# Side-chain replacements in a nanobody against a Flavobacteriales sulfurtransferase

A surface rich in charged and polar groups is difficult to bind, because each group that gives up its water needs a suitable partner in return. The site studied here, on a sulfurtransferase from Flavobacteriales, posed this problem: its helices and loops mixed aspartates, lysines, asparagines and a histidine with scattered nonpolar side chains.

The target sequence, possibly a single domain of the protein, was: MISKKISPNELTDLIHNKSDISIVDIRELYEIENDGKLDSSIHIPMGELVNKLGDIPPAEKIIFHCKSGNRSENILNFLMMNNLYQENYFTLEGGFSAIKKK

The starting nanobody was: QVQLVESGGGLVQSGDSLRLSCTASGRISTINIMGWYRQAPGKRRELVADITESGNTKYADSVKGRFTISRDNTKDTVYLQMNSLKPEDTAVYYCNALILVNSQNYWGKGTQVTVSS

The two are predicted to dock like this:
Amino acid sequence: MISKKISPNELTDLIHNKSDISIVDIRELYEIENDGKLDSSIHIPMGELVNKLGDIPPAEKIIFHCKSGNRSENILNFLMMNNLYQENYFTLEGGFSAIKKK
Amino acid sequence: QVQLVESGGGLVQSGDSLRLSCTASGRISTINIMGWYRQAPGKRRELVADITESGNTKYADSVKGRFTISRDNTKDTVYLQMNSLKPEDTAVYYCNALILVNSQNYWGKGTQVTVSS
Repeated sequence: MISKKISPNELTDLIHNKSDISIVDIRELYEIENDGKLDSSIHIPMGELVNKLGDIPPAEKIIFHCKSGNRSENILNFLMMNNLYQENYFTLEGGFSAIKKK
Repeated sequence: QVQLVESGGGLVQSGDSLRLSCTASGRISTINIMGWYRQAPGKRRELVADITESGNTKYADSVKGRFTISRDNTKDTVYLQMNSLKPEDTAVYYCNALILVNSQNYWGKGTQVTVSS
């Protein structure tokens, strides 16, 4: 079973349209300090995510991202295996790097 | 350090057309949204139209059906085709570029569009 993905272009369009979304940045703080962030995102490091799922504002789509997509895909697969997954959970394909691209 | 250079403004008569262009330069992340704002004397700067990298557009109600925004991503250039111009379209038109990483906004110096009766 594979977690659902949103492309960087889809995410940009969702932000542009002011769509009902929550964006969760699961990177460590030093990665944000080094590479920047999406200002609309909520920072919950991966190790805290299971305990803080209730802190995520409800939305039609909840999009989790890390640097390259691997960590967010892995944590969503973990949530599926443990019955914590919701159908509105998505990963950002290619992660933060794909939004930044340079 | 994105620099935006507008061109295409001028003085025209009511009913005429103009085409604005704006080219972005500099070392940058992907420019996620490009667009045009305008400011008439004594008024706030307002969105005219913008366009995402994938081509998703928004228009101010006052320009729908008359103005068309388009974008050439290979040249980092945005265009505004302005048809059926009216005196109320008179304003300085500013190019805008938005990079979503750290919400970086860049503005051009503006180009004057004046529409006489």

All structures were modelled, and the effect of each replacement on binding was computed rather than measured. Residues were numbered sequentially along each chain, without an antibody numbering scheme. Each candidate was made from the best design so far and compared with it.

## 1. N102Y

Replacing N102 in the binder's CDR3 with tyrosine gave a far poorer predicted binder, and the starting design was retained. The asparagine had been hydrogen-bonded to the backbone of target K37 through both its main chain and its side chain. The candidate could not be placed reliably on the target, so its contacts were unknown. A bulky ring was probably unable to stand in for a short amide against this loop.

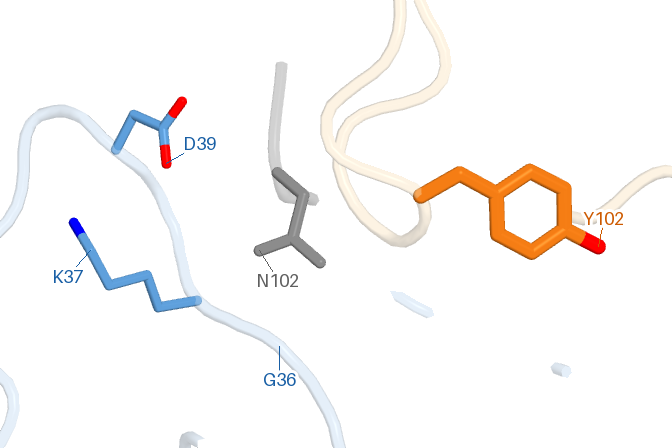
N102Y laid onto the earlier design's pose, with the old side chain in gray, the new one in orange and target G36, K37 and D39 in blue. Dashes in these pictures mark polar contacts in a single prediction; the description keeps to bonds found in a majority of the models.

## 2. N32Y

The CDR1 replacement N32Y produced a better predicted binder and was carried forward. The asparagine had only grazed target T12 and I99, and the tyrosine found no consistent partner. Its neighbours changed, however: binder I31 gained packing and a backbone hydrogen bond with target I99, while binder T30 came against target K100 and binder V101 lost that contact. The benefit therefore seemed indirect, perhaps arising from a change in how CDR1 sat.

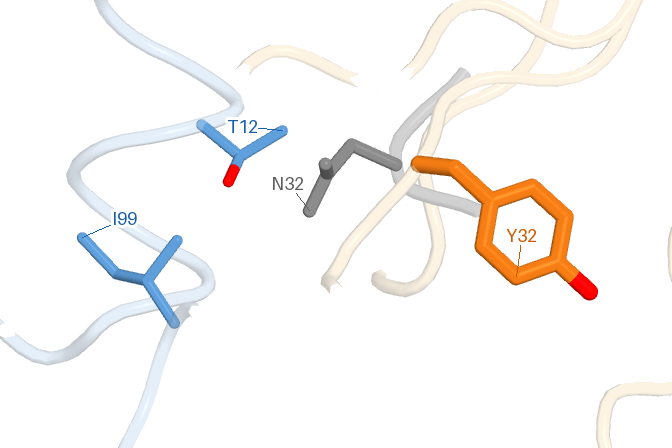
N32Y, shown with target T12 and I99.

## 3. S29F

With S29F, also in CDR1, the candidate was a better predicted binder and became the best design so far. The serine had formed a backbone hydrogen bond with target K101, whereas the phenylalanine only brushed target I99 through K102. These contacts did not explain the improvement.

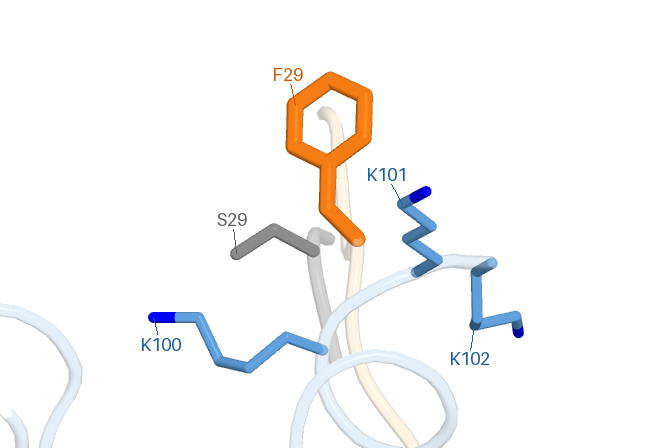
S29F beside target K100, K101 and K102.

## 4. T30G

T30G made a better predicted binder and was kept alongside S29F/N32Y. This CDR1 threonine had donated a hydrogen bond to the backbone of target I99 and rested against target K100. Glycine instead bonded main chain to main chain with that lysine. Removing a branched side chain may have let the loop fit the end of the target helix more comfortably.

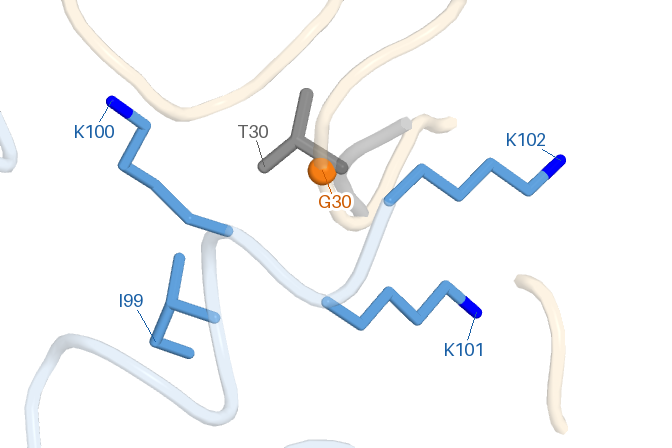
T30G with target I99, K100, K101 and K102.

## 5. I31F

The candidate carrying I31F in CDR1 was a poorer predicted binder and was set aside. The isoleucine had lain against target P8, T12, I99 and K101. Phenylalanine preserved most of this, along with the backbone hydrogen bond to target I99, but touched target N9 in place of T12. Since both side chains are hydrophobic, the flat ring was probably a worse match in shape.

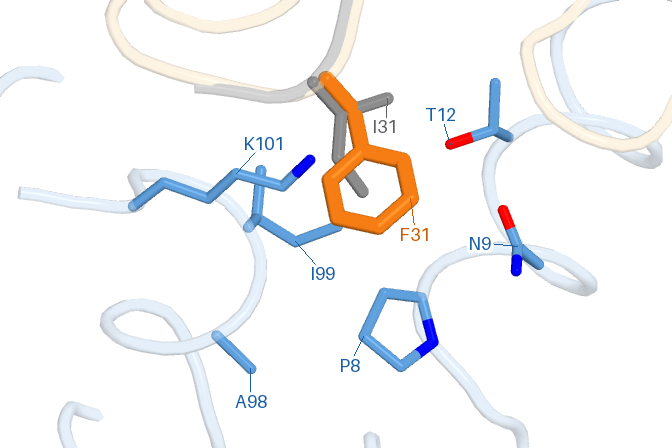
I31F among target P8, N9, T12, I99 and K101.

## 6. V101I

V101I, in CDR3, yielded a comparable predicted binder, so valine stayed. Valine had contacted target G36, F96 and K100, the last of these having been regained by this stage. Isoleucine also reached target I99, while binder I33 lost its contact with target T12. The patch apparently had room for another methyl group but offered no net reward for it.

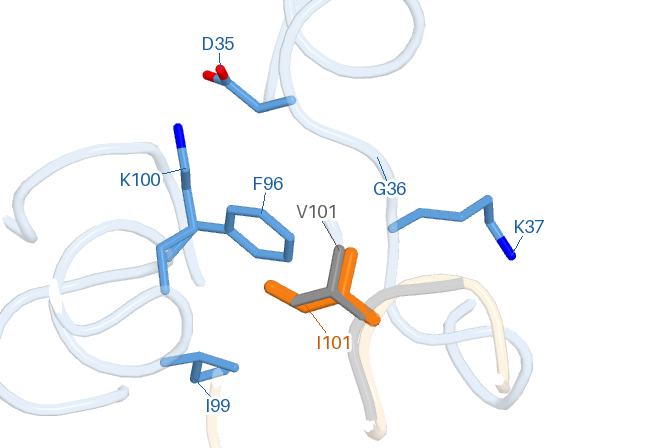
V101I with target G36, F96, I99 and K100.

## 7. E53L

A far poorer predicted binder resulted from E53L in CDR2, and the replacement was dropped. The glutamate had formed a salt bridge with target K101; leucine made only glancing contact with target N9. Loss of the charge pair was the likely cause, because a hydrocarbon side chain offers nothing to the ammonium group of a lysine.

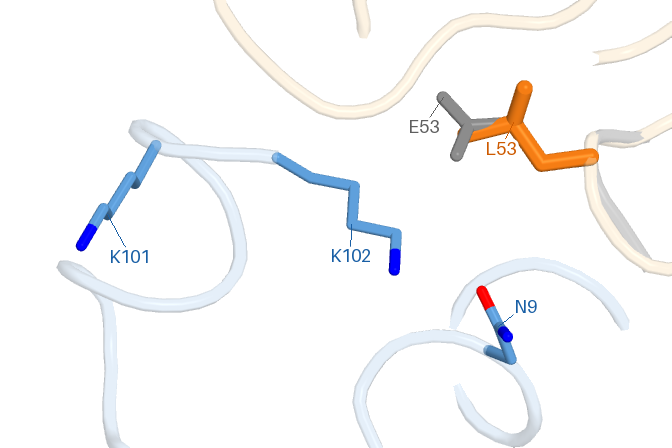
E53L with target N9, K101 and K102.

## 8. T57S

The CDR2 replacement T57S left predicted binding about the same and was not adopted. Threonine and serine each lay at the fringe of target H16, scarcely in contact. The methyl group that distinguishes them seemed to contribute little to the interface.

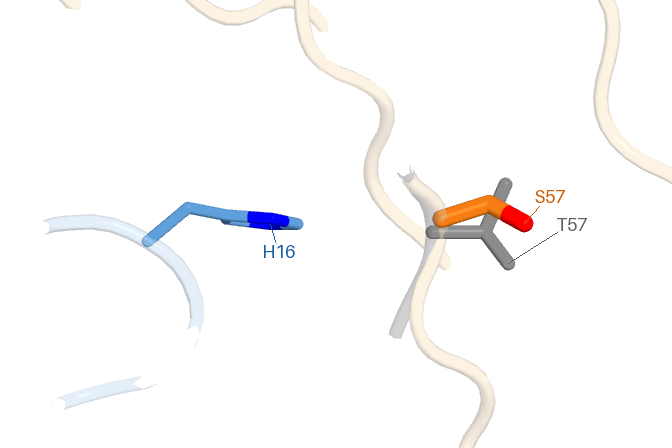
T57S near target H16.

## 9. N102G

N102G in CDR3 gave a much poorer predicted binder, and asparagine remained. Glycine still made the main-chain hydrogen bond with target K37, but the bond from the side chain to that residue's backbone was gone. Together with N102Y, this suggested that the amide itself mattered, although the added flexibility of glycine may also have contributed.

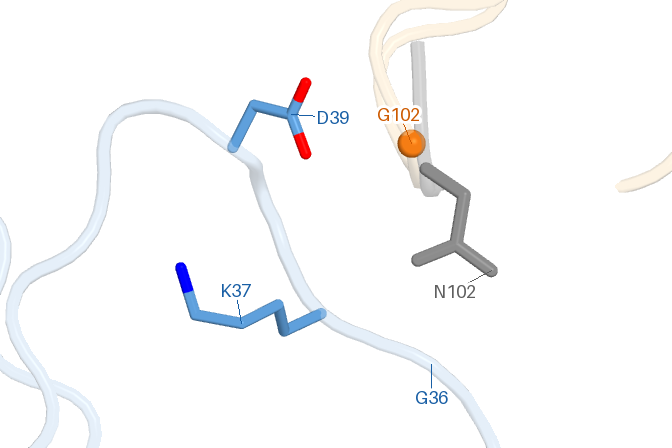
N102G beside target G36, K37 and D39.

## 10. T52S

Shortening a CDR2 side chain through T52S produced a poorer predicted binder, which was not kept. The threonine had hydrogen-bonded to target D13 while nestling against target T12 and H16. Serine retained only the hydrogen bond, and binder I33 also parted from target T12. Unlike its counterpart at binder position 57, this methyl group appeared to fill useful space against the helix.

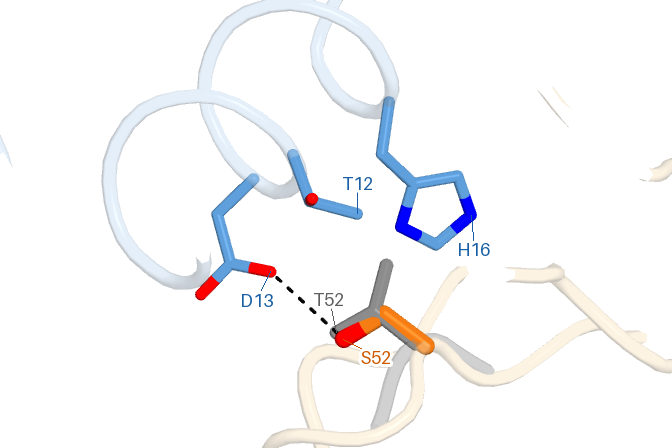
T52S with target T12, D13 and H16.

## 11. D50H

The D50H candidate, altered in CDR2, was a far poorer predicted binder and was discarded. The aspartate had sat against target H16 and formed a hydrogen bond with it. With histidine, no dependable arrangement of the complex emerged. A compact carboxylate is a good acceptor for an imidazole NH, and a larger, mostly neutral ring presumably could not reproduce that pairing.

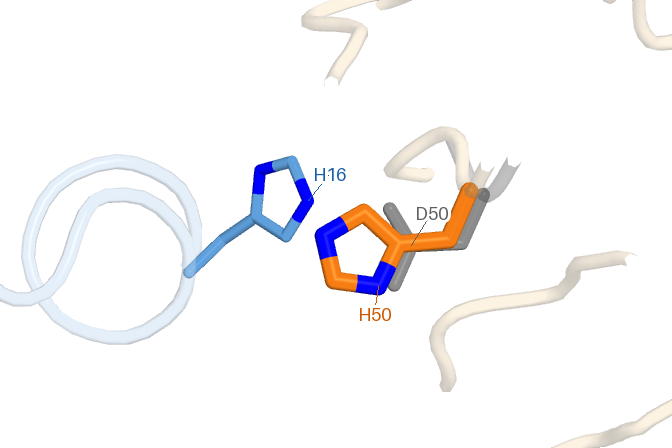
D50H and target H16.

## 12. K58N

K58N, in CDR2, was neither a better nor a poorer predicted binder, and lysine was retained. The lysine had lain along target H16 and hydrogen-bonded to its backbone, whereas asparagine hardly reached it. Those contacts seemed dispensable, possibly because a flexible lysine gains little by exchanging water for a protein partner.

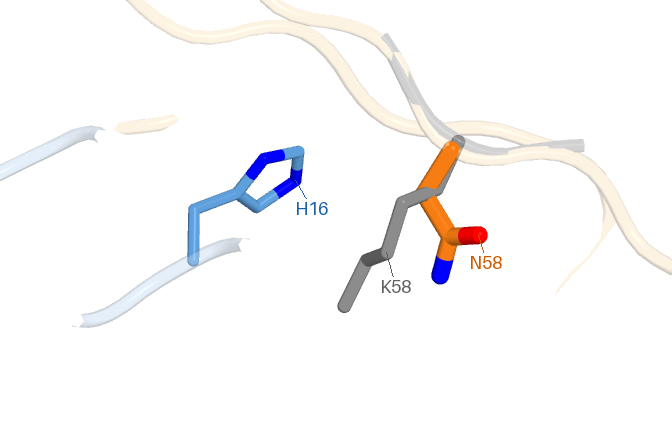
K58N near target H16.

## 13. L100Y

Introducing L100Y into CDR3 led to a much poorer predicted binder, so leucine stayed. The leucine had rested on target T12. Tyrosine kept that contact, reached target I15 and added a backbone hydrogen bond with target D39, while binder I33 lost touch with target T12. The contacts alone did not account for so large a decline; crowding by the ring or partial burial of its hydroxyl were possible causes.

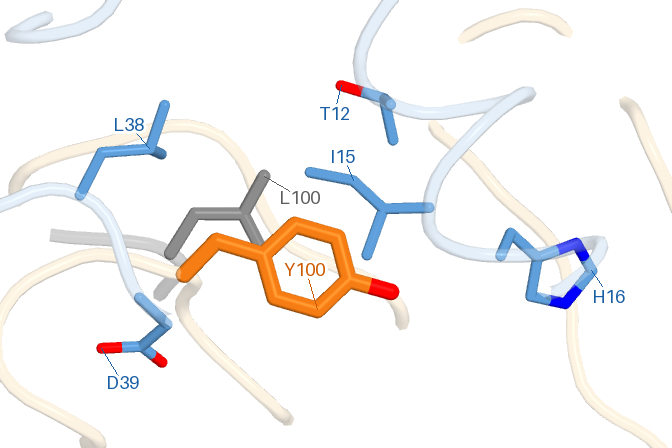
L100Y among target T12, I15, H16 and D39.

## 14. L100F

L100F, at the same position, gave a poorer predicted binder and was not carried forward. Phenylalanine left target T12 for target I15 and D39, forming a backbone hydrogen bond with the latter. The contacts of CDR1 also shifted. Binder G30 switched its backbone bond from target K100 to I99, and binder I31 traded target P8 for L11 and lost its backbone bond to target I99. In CDR2, E53 gained a salt bridge with target K102.

Both aromatic replacements thus fared worse than leucine despite making new contacts, which suggested that a ring fitted poorly here. The hydroxyl may have accounted for the heavier penalty with tyrosine.

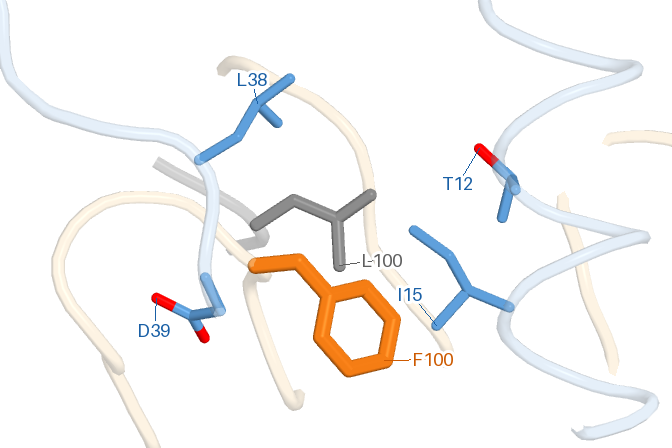
L100F with target T12, I15, L38 and D39.

## 15. D50L

With D50L in CDR2, the nanobody was a far poorer predicted binder, and aspartate was kept. The model gave no trustworthy placement from which to read new contacts. Leucine branches much as aspartate does, but its side chain cannot hydrogen-bond to target H16. Taken with D50H, the result pointed to a need for the carboxylate.

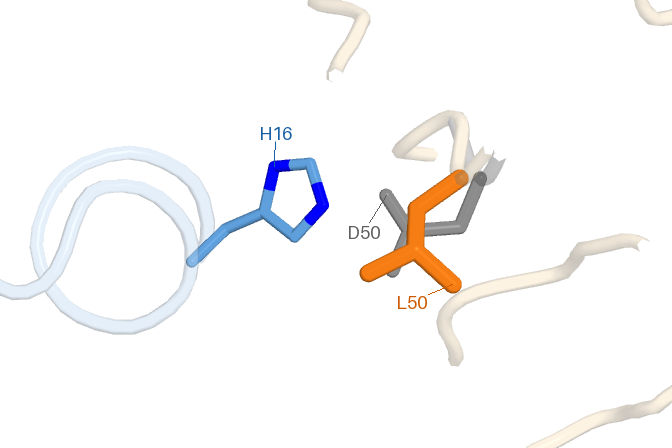
D50L laid onto the earlier design's pose, with target H16.

## 16. I31V

The CDR1 replacement I31V made a poorer predicted binder and was rejected. Valine maintained contact with target T12 and I99, including the backbone hydrogen bond to the latter, but no longer reached target P8 or K101. As the larger phenylalanine had also lost ground, isoleucine appeared closest to the size and shape of this patch.

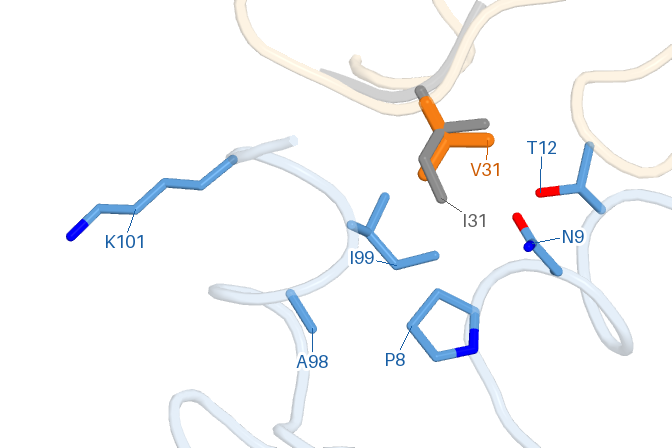
I31V among target P8, T12, I99 and K101.

## 17. G30I

G30I in CDR1 yielded a poorer predicted binder, leaving glycine in place. The glycine's backbone hydrogen bond with target K100 gave way to one with target I99, against which the isoleucine also packed. Binder I31 lost its own bond to that residue and its contact with target P8, and binder I33 separated from target T12.

Gains in CDR3 did not compensate: binder L100 met target I15 and bonded to the backbone of target D39, and binder N102 touched target G36. Like the original threonine, isoleucine branches next to the main chain, which may have hindered the loop conformation available to glycine.

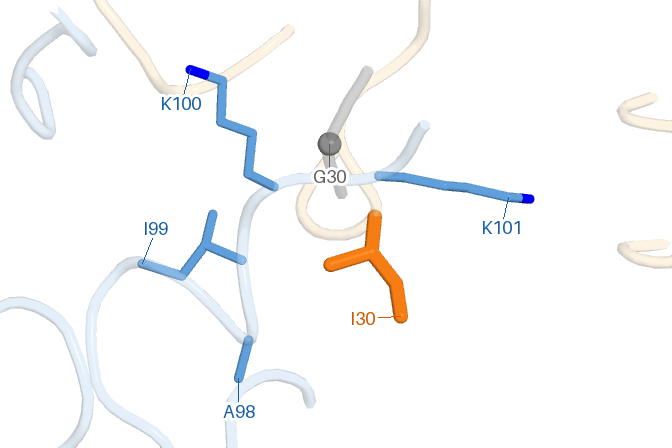
G30I with target A98, I99, K100 and K101.

## The final design

The best design overall carried S29F/T30G/N32Y and had the sequence: QVQLVESGGGLVQSGDSLRLSCTASGRIFGIYIMGWYRQAPGKRRELVADITESGNTKYADSVKGRFTISRDNTKDTVYLQMNSLKPEDTAVYYCNALILVNSQNYWGKGTQVTVSS

It was a far better predicted binder than the starting nanobody, and its interface was modelled with confidence. All the retained replacements lay in CDR1, yet none of the new residues made substantial side-chain contact with the target. They probably acted by changing how the loop presented its backbone and binder I31.

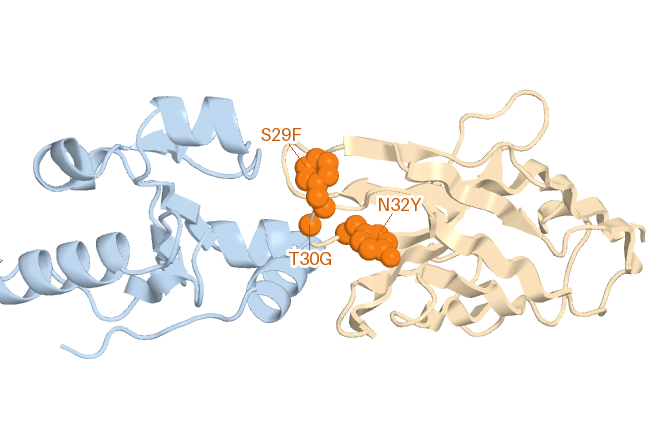
The whole final complex, with the target in pale blue, the binder in pale orange and the S29F/T30G/N32Y replacements as orange spheres.

## What the target asked of a binder

In CDR1, the predictions favored backbone pairing with target I99 and K100, with glycine at binder position 30 and aromatic residues at 29 and 32. Isoleucine at binder position 31 spanned target P8, T12, I99 and K101, and was preferred to both a smaller and a larger hydrophobic residue.

In CDR2, they favored matched polar chemistry: binder D50 facing target H16, binder E53 paired with target K101, and binder T52 offering a hydroxyl to target D13 and a methyl group to the helix. Binder I33, S54, N56 and S103 also contacted the target, and framework D76 formed a salt bridge with target K102, but none of these positions was varied.

In CDR3, the predictions favored leucine at binder position 100, valine or isoleucine at 101, and asparagine at 102 to engage the backbone of target K37. The replacements tried at binder positions 57 and 58 were tolerated without benefit. The changes to avoid, on this computed evidence, were removing the binder's carboxylates at 50 and 53 or its amide at 102, placing an aromatic ring at 31 or 100, trimming 31 or 52, and putting a branched side chain at 30.